Designing a nanobody against a DUF1854 protein

A tyrosine in a loop just past a short helical stretch marks this site on the target, a DUF1854 domain-containing protein from the TACK group of archaea. The binder is a nanobody (VHH), numbered sequentially along its chain. Every structure and binding effect described here comes from computation, not measurement.

Target sequence: MNDELKAIDPKTVKVLKAGLDTVDISVNGKLYSNVIPRKPFPLSHPEVVLLCTEDGREIGVIEDCRKLDAKSRGELEKVLDVIYYIPRIKRINKIDHKEQKYVWKVEIEEGKDIEIVTWSRCVRIMPDGRIFIKDVNGHYYEVRSLSSLDLKSKILLGTMI

Starting nanobody: QVQLQESGGGLVQAGGSLRLSCAASGSFSSSMRVGWYRQAPGKQRELVAVIMLVIDKEADSVKGRFTISRDNAKNTVYLQMDSLRPEDTAVYYCNAGNSGTPYDRYWGQGTQVTVSS

The predicted pose of the binder on its target:
């Protein structure tokens, strides 16, 4: 039975070591090893981070990880990017309507061209300007913001809104 | 609706190599995040390698020794394990999930790797 979820003061947080999907972390002077960070709201509130011990007990919630010191924030975000990986679209090259679906040819930030197959209603714009595209298999792809796209990509994306 | 089956485990001498396979059936897709975890007796399960689309990463403890790869035509993910050490002894599990989801959704049954000194 869960007792209570505590808000963590980000000023008391130091990331001491990062693994592939875990951190060793100090919270209010207390040391925790192999902590699994989680995002309870990875799409709507990606700044909210829940810290769990390796046995599954909740340490507490960082309500805004952007308030962490730069080193700790950077290490925590690297780990969270492994856990909650989402491909990020850098450029949209083409969108074709084939049969009953839309085929997108896009470049992701890692420099790879990929193909995304979507339904017609597949784009969600978040209040903070992030844009998500959902493919026919339920996978999400992110555009960081409209300003991150060149003009051609903006026009193509606009045809799907 | 995705089933994962690991194979390729066994007994090997320190310094040896093994190649683990994770064969997927059902609605497996190259967009899925696939990870290899291991669990030694009395220890927590740990992620040792992950592949996301064509982007792969290995944990520091195995970097340079383990390599994750994917064959999309066969719906199979591999873990090539070289320069094996006794501390690599564990049950190895593959795990798959959709990109952007909050948690992993499919687990295999595991394959034992035992590295003798």
């Amino acid at each position: 039975m869960n007792d209570e979820l505590k808000a963590i003061d980000p000023k008391t947080v130091k990331v001491l070591k990062a693994g592939l999907d875990t951190v060793d972390i100090s919270v209010n002077g207390k040391l925790y090893s192999n902590v699994i960070p989680r995002k309870p709201f990875p799409l709507s509130h990606p700044e909210v981070v829940l810290l769990c011990t390796e046995d599954g007990r909740e340490i507490g919630v960082i309500e805004d990880c952007r308030k962490l010191d730069a080193k700790s924030r950077g290490e925590l975000e690297k780990v969270l990017d492994v856990i909650y990986y989402i491909p990020r679209i850098k450029r949209i090259n083409k969108i074709d309507h084939k049969e009953q679906k839309y085929v997108w040819k896009v470049e992701i930030e890692e420099g790879k061209d990929i193909e995304i197959v979507t339904w017609s209603r597949c784009v969600r714009i978040m209040p903070d300007g992030r844009i998500f595209i959902k493919d026919v298999n339920g996978h999400y792809y992110e555009v960081r913001s409209l300003s991150s796209l060149d003009l051609k990509s903006k026009i193509l994306l606009g045809t799907m809104i | 609706q995705v089933q994962l089956q690991e194979s390729g485990g066994g007994l090997v001498q320190a310094g040896g190599s093994l190649r683990l396979s994770c064969a997927a059936s059902g609605s497996f897709s190259s967009s899925m995040r696939v990870g290899w975890y291991r669990q030694a007796p009395g220890k927590q399960r740990e992620l040792v390698a992950v592949i996301m689309l064509v982007i792969d990463k290995e944990a520091d403890s195995v970097k340079g020794r383990f390599t994750i790869s994917r064959d999309n035509a066969k719906n199979t993910v591999y873990l090539q394990m070289d320069s094996l050490r006794p501390e690599d002894t564990a049950v190895y599990y593959c795990n798959a999930g959709n990109s952007g989801t909050p948690y992993d959704r499919y687990w295999g049954q595991g394959t034992q790797v035992t590295v003798s000194s």

That tyrosine is the target's Y85. In the starting model, the binder's M52 rests against it and G100 hydrogen-bonds to it, backbone to backbone. The binder's CDR1 also reaches the target's H139 and Y141, CDR2 covers P87, I108 and I114, and framework residue L47 meets L20 and D21. All replacements are in the binder, and each variant is made from, and compared with, the best design so far.

1. What does S31Y, in CDR1, do to the starting design? Result: Predicted binding is about the same. The serine hydrogen-bonds to the target's Y141, whereas the longer tyrosine lies against I114 and bonds to the backbone of E115. The binder's S99 also loses its backbone-to-backbone bond with the target's Y140. The gains may simply offset the losses, and the starting design stays.

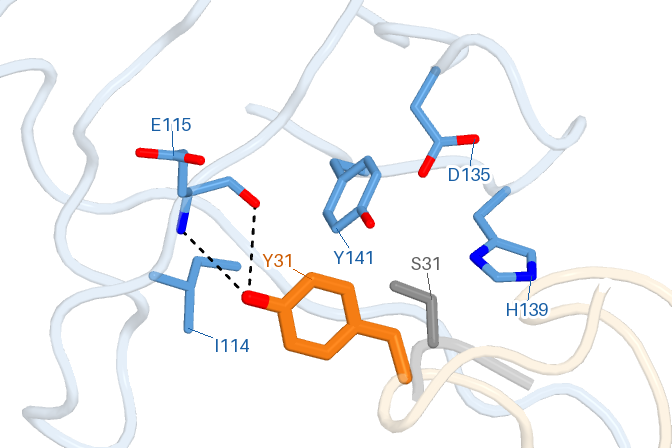
S31Y, with the old side chain in gray, the new one in orange and target residues, including I114, E115 and Y141, in blue. The close-ups each come from a single predicted structure, whose polar contacts are dashed; the text goes by what most predictions agree on, which may be fewer bonds.

2. How do S31N in CDR1 and E58Y in CDR2 fare together? Result: This variant is a better predicted binder. Asparagine keeps the hydrogen bond to the target's Y141 and adds close contact with that residue. Position 58 only grazes the target's L20, whether it holds glutamate or tyrosine. The closer fit at 31 may help, but neither replacement is tested alone. Both are carried forward.

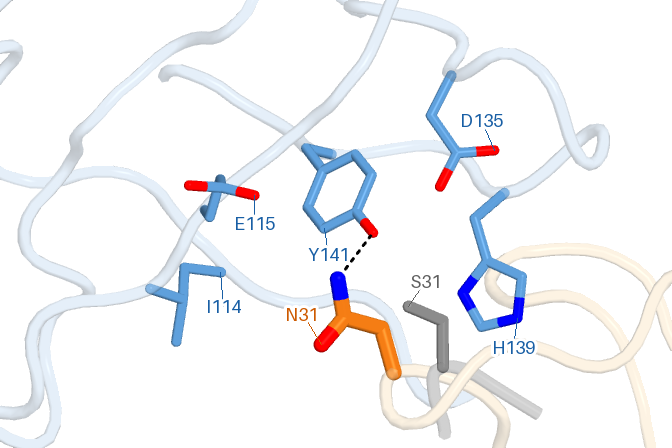
S31N near the target's I114, H139 and Y141.

3. What follows from N31P, at the same CDR1 position? Result: A better predicted binder emerges, and P31 is kept. Proline gives up the bond to the target's Y141 and has no lasting contact of its own. Its neighbor M32, however, gains the target's Y85 and P87. In CDR2, V54 trades the target's I108 and E110 for I114, and L53 leaves I108. Proline restricts the backbone, so it may favor a loop shape that seats M32 well.

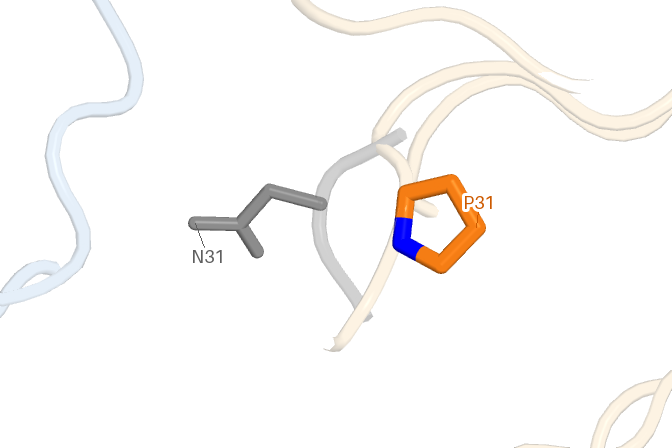
N31P, with the old binder laid onto the new pose and no target residue near enough to be drawn.

4. What happens with R33Y in CDR1 and P102I in CDR3? Result: The variant is an equally good predicted binder, and neither replacement is kept. Arginine's hydrogen bond to the backbone of the target's V82 gives way to tyrosine resting against that residue. Isoleucine meets the target's Y84 as proline does. The binder's R105 gains a bond to the backbone of the target's I83, which may compensate for the one lost.

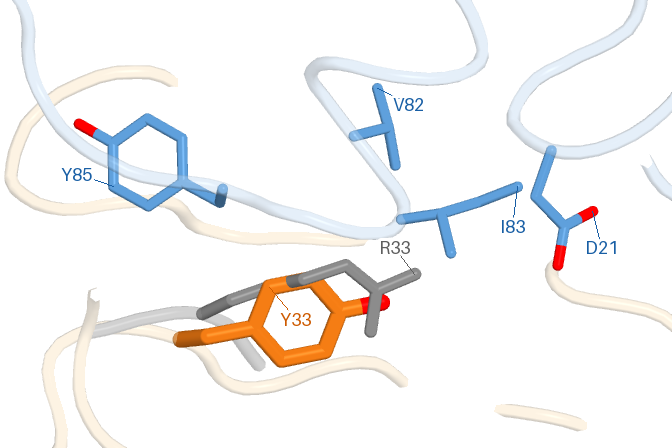
R33Y beside the target's V82, I83 and Y85.

5. How does CDR3 respond to N98D and G100F? Result: The pair makes a better predicted binder. Glycine offers only a backbone bond to the target's Y85, whereas phenylalanine settles among P42, L43, F132 and Y140. The binder's S99 now bonds to the backbone of Y85 in place of Y140, and P102 gains the target's I83. Aspartate loses the bond that N98 makes to the target's H139. Covering a hydrophobic patch is a plausible source of the gain, though G100F is never tested alone. Both replacements are carried forward.

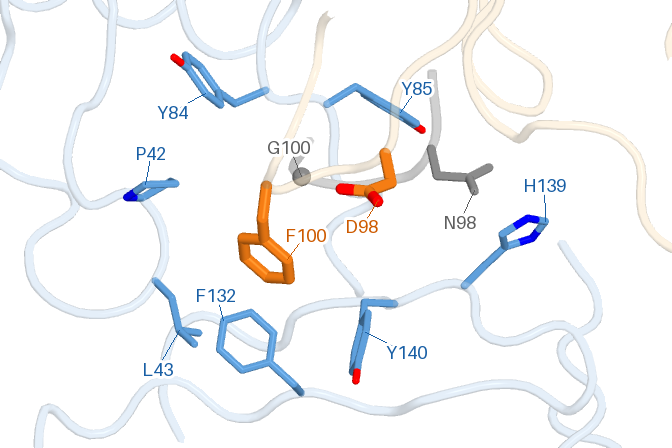
G100F and N98D with the target's P42, L43, Y85, F132, H139 and Y140.

6. What is the effect of L53G in CDR2? Result: Predicted binding hardly changes, so L53 stays. Leucine touches the target's Y85, P87 and I114, while glycine only brushes Y85. The binder's I55 gains the target's I108, perhaps making up some of the loss. A well-connected side chain can evidently be dispensable in the model.

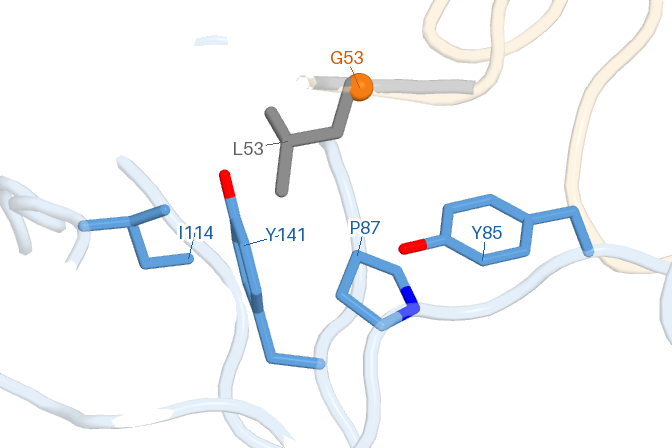
L53G near the target's Y85, P87 and I114.

7. How does S30L, in CDR1, compare? Result: It is neither a better nor a poorer predicted binder, and it is set aside. Serine bonds to the target's H139 through its own backbone, while leucine makes only a glancing contact there. That bond appears to contribute little, and the larger side chain finds no surface to cover.

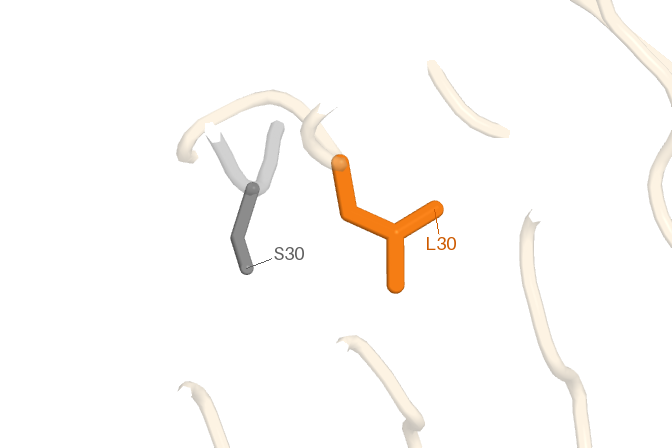
S30L, with no target residue close enough to be drawn.

8. And S30M, at the same position? Result: The variant is level with the best design so far in predicted binding. Flexible methionine also skims the target's H139 without serine's backbone bond, and the binder's F100 loses the target's P42. Hydrophobic bulk seems to earn nothing at position 30, and serine remains.

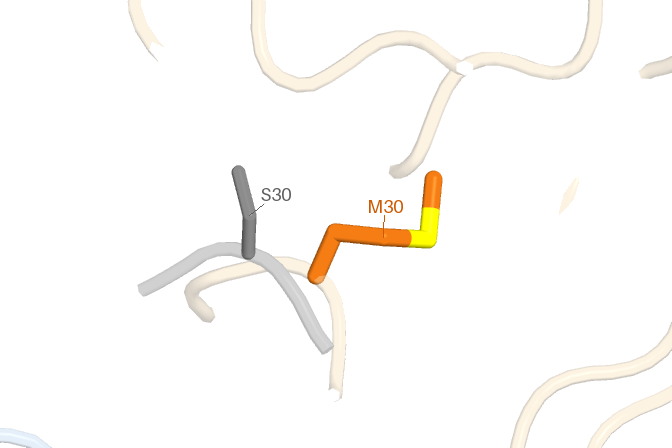
S30M, shown without target residues because none lies close enough.

9. What comes of R33K in CDR1 with P102T in CDR3? Result: This is a comparable predicted binder, and it is not adopted. Lysine keeps the positive charge and the bond to the backbone of the target's V82, and reaches that of I83 too. Threonine has only a faint hold on the target's I83 and Y84, both of which proline contacts. The binder's F100 exchanges the target's P42 and L43 for I86, and Q44 gains a bond to the target's N34. These shifts may cancel.

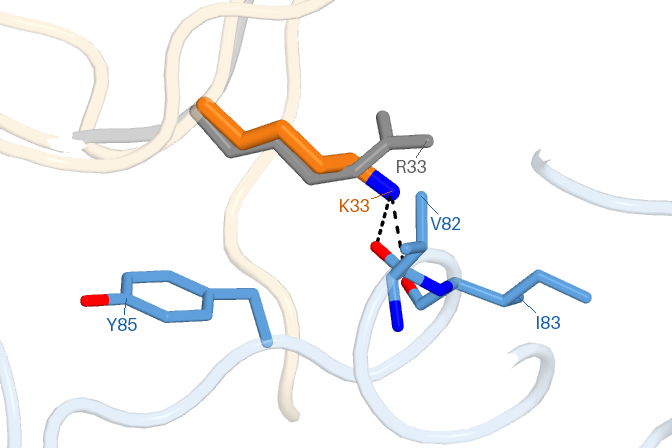
R33K beside the target's V82, I83 and Y85.

10. What does F100V do in CDR3? Result: Predicted binding holds about steady, and F100 stays. Valine still touches the target's P42, L43 and Y140, though it falls short of F132. Elsewhere, the binder's Q44 gains a bond to the target's E54, R33 loses its bond to V82, and L53 leaves Y85. The patch seems to accept a smaller hydrophobic side chain without needing an aromatic ring.

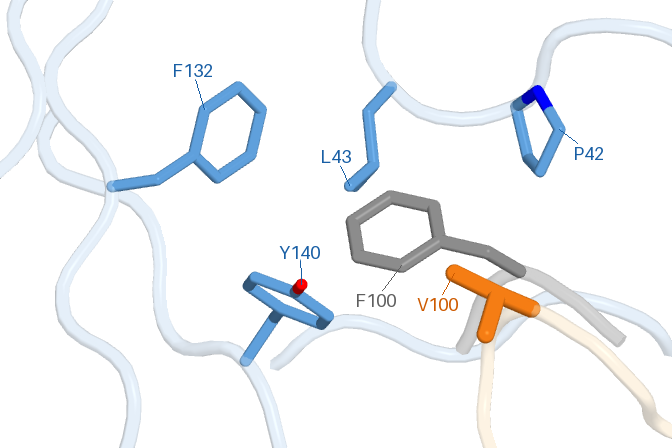
F100V among the target's P42, L43, F132 and Y140.

11. How do F28E in CDR1 and V50P in CDR2 fare? Result: They give a poorer predicted binder and are dropped. Position 28 has no consistent target contact before or after, and proline actually sits more firmly against the target's V82 than valine does. The contacts therefore do not explain the decline. Proline may disturb the binder's strand at 50, or glutamate may unsettle CDR1, but the two cannot be separated.

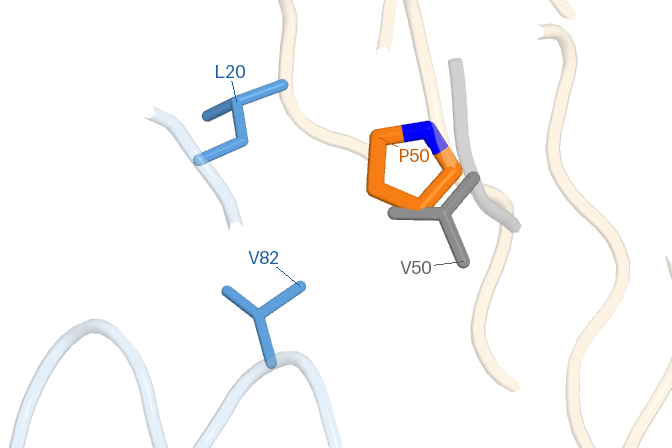
V50P near the target's L20 and V82.

12. What happens with M52N, in CDR2? Result: The variant is a far poorer predicted binder and is discarded. Methionine spans the target's V82 and Y85, while asparagine retains only Y85. Nearby, the binder's I55 loses the target's K112 and V54 gains I108. The likely cost is that a short polar amide replaces a long hydrophobic chain, leaving V82 less covered and gaining no hydrogen bond to the target in return.

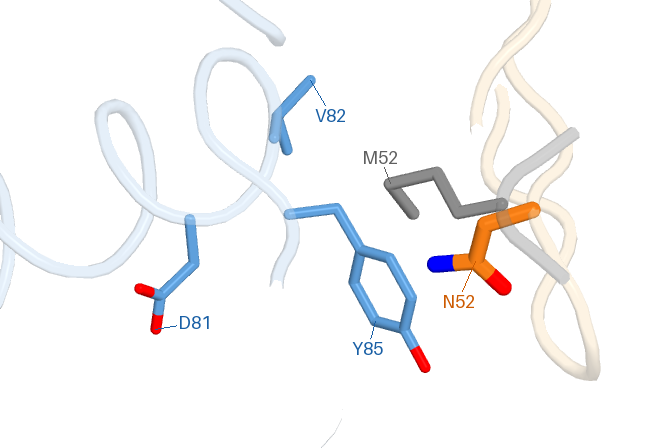
M52N with the target's D81, V82 and Y85.

13. What if M52N is combined with S99A in CDR3? Result: This is a poorer predicted binder than the best design so far, and it is not kept. Asparagine again misses the target's V82, although the binder's V50 moves against it. Alanine loses serine's bond to the backbone of the target's Y85, keeps I86 and adds Y84. In CDR1, M32 leaves the target's Y85, P87 and Y141, while P31 gains H139 and Y141. The decline is milder than with M52N alone, but the rearrangement does not appear to make up for the methionine.

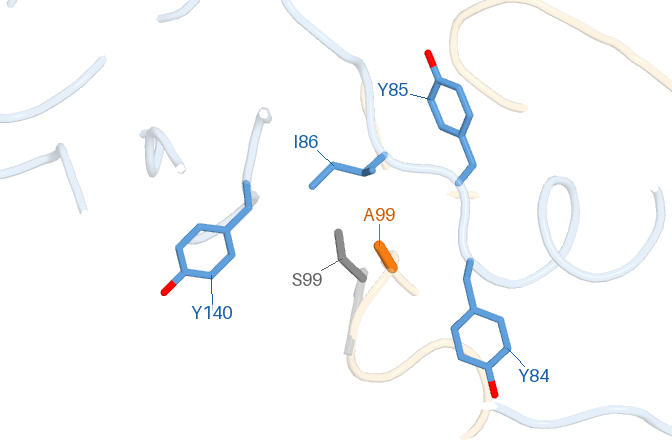
S99A near the target's Y84, Y85, I86 and Y140.

14. What do F28W in CDR1 and Y103R in CDR3 bring? Result: Predicted binding is essentially unchanged, and neither is retained. Tryptophan, like phenylalanine, makes no regular contact with the target. Arginine gives up tyrosine's contact with the target's I83 and finds no stable partner, which suggests that this contact is a minor one.

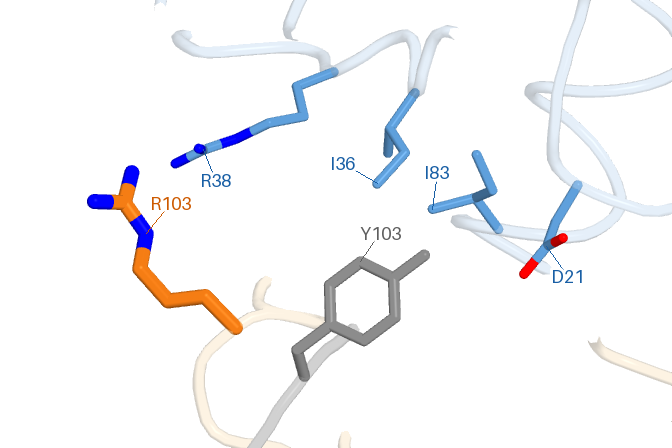
Y103R near the target's D21, I36, R38 and I83.

15. How does M32I in CDR1 with P102G in CDR3 compare? Result: The variant is a similar predicted binder, so the best design so far stands. Isoleucine preserves methionine's contacts with the target's Y85, P87 and H139, but not Y141. Glycine largely lets go of the target's I83 and Y84, while the binder's D104 forms a salt bridge with the target's R38. Keeping position 32 hydrophobic may be enough, with the new charge pair possibly offsetting the losses.

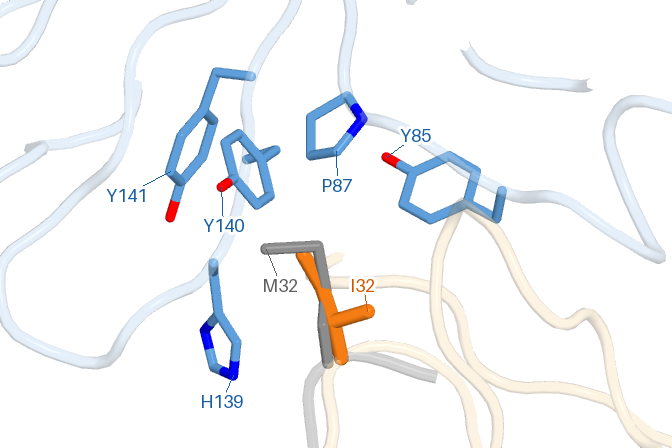
M32I against the target's Y85, P87, H139 and Y141.

16. What follows from I55S in CDR2 and S99A in CDR3? Result: No clear change in predicted binding appears, and both are left behind. Serine loses isoleucine's contacts with the target's E110 and K112, but the binder's V54 picks up E110 and I108. Alanine keeps the target's I86 and bonds to Y85 backbone to backbone, so the serine hydroxyl seems unnecessary. The binder's L53 also gains a bond to Y85. Notably, M52 loses the target's V82 here, so that contact alone probably cannot explain the cost of M52N, and polarity may matter too.

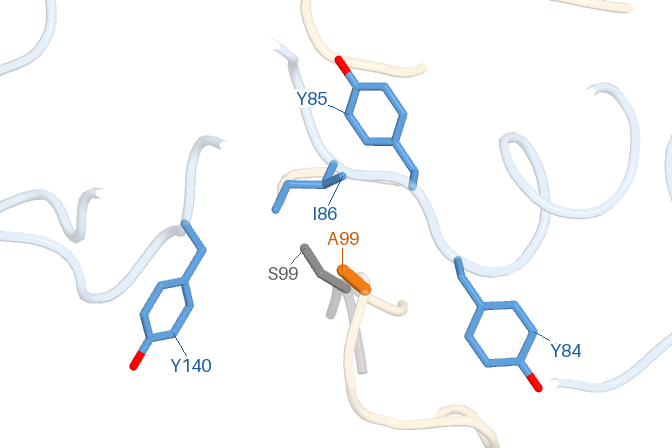
S99A beside the target's Y84, Y85 and I86.

17. What does Y103V do in CDR3? Result: It is about as good a predicted binder, and Y103 stays. Valine touches the target's I83 just as tyrosine does. The binder's P102 loses the target's I83 and Y84, while S99 gains a backbone-to-backbone bond with Y85. Together with the arginine variant, this suggests that position 103 is permissive.

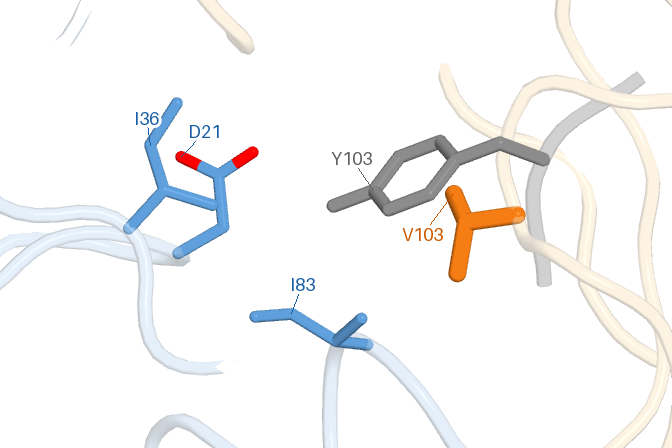
Y103V near the target's D21, I36 and I83.

The best design overall is variant 5, which differs from the start by S31P, E58Y, N98D and G100F. It is a far better predicted binder than the starting nanobody, and its interface is modelled with confidence.

Final nanobody: QVQLQESGGGLVQAGGSLRLSCAASGSFSSPMRVGWYRQAPGKQRELVAVIMLVIDKYADSVKGRFTISRDNAKNTVYLQMDSLRPEDTAVYYCNAGDSFTPYDRYWGQGTQVTVSS

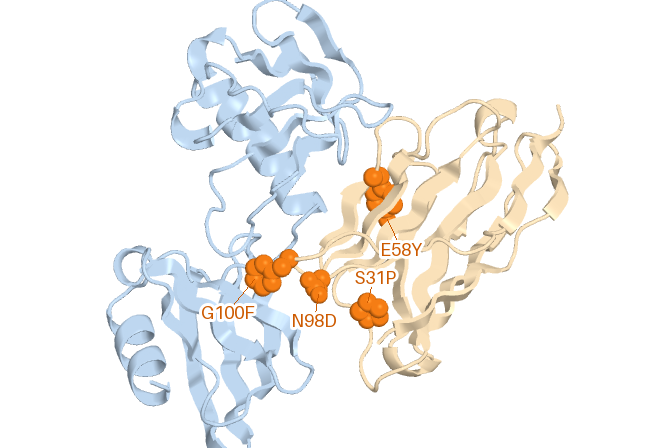
The whole final complex, with the target in pale blue, the binder in pale orange and the side chains that differ from the start as orange spheres.

The predictions favor a binder that surrounds the target's Y85 with hydrophobic side chains. The clearest preference is for methionine over asparagine at binder position 52, against the target's V82 and Y85. Position 32, as methionine or isoleucine, covers the target's Y85, P87 and H139, and proline at 31 is favored over asparagine despite making no lasting contact itself. In CDR3, the models favor phenylalanine or valine at 100, facing the target's P42, L43 and Y140, alongside D98. Serine or alanine at 99 can hold the backbone of the target's Y85.

Binder positions 30, 33, 53, 55, 102 and 103 touch the target but tolerate the replacements tried, several of them only in pairs, and added bulk at 30 brings no predicted gain. The predictions argue against combining F28E with V50P and, most strongly, against a short polar side chain such as asparagine at 52.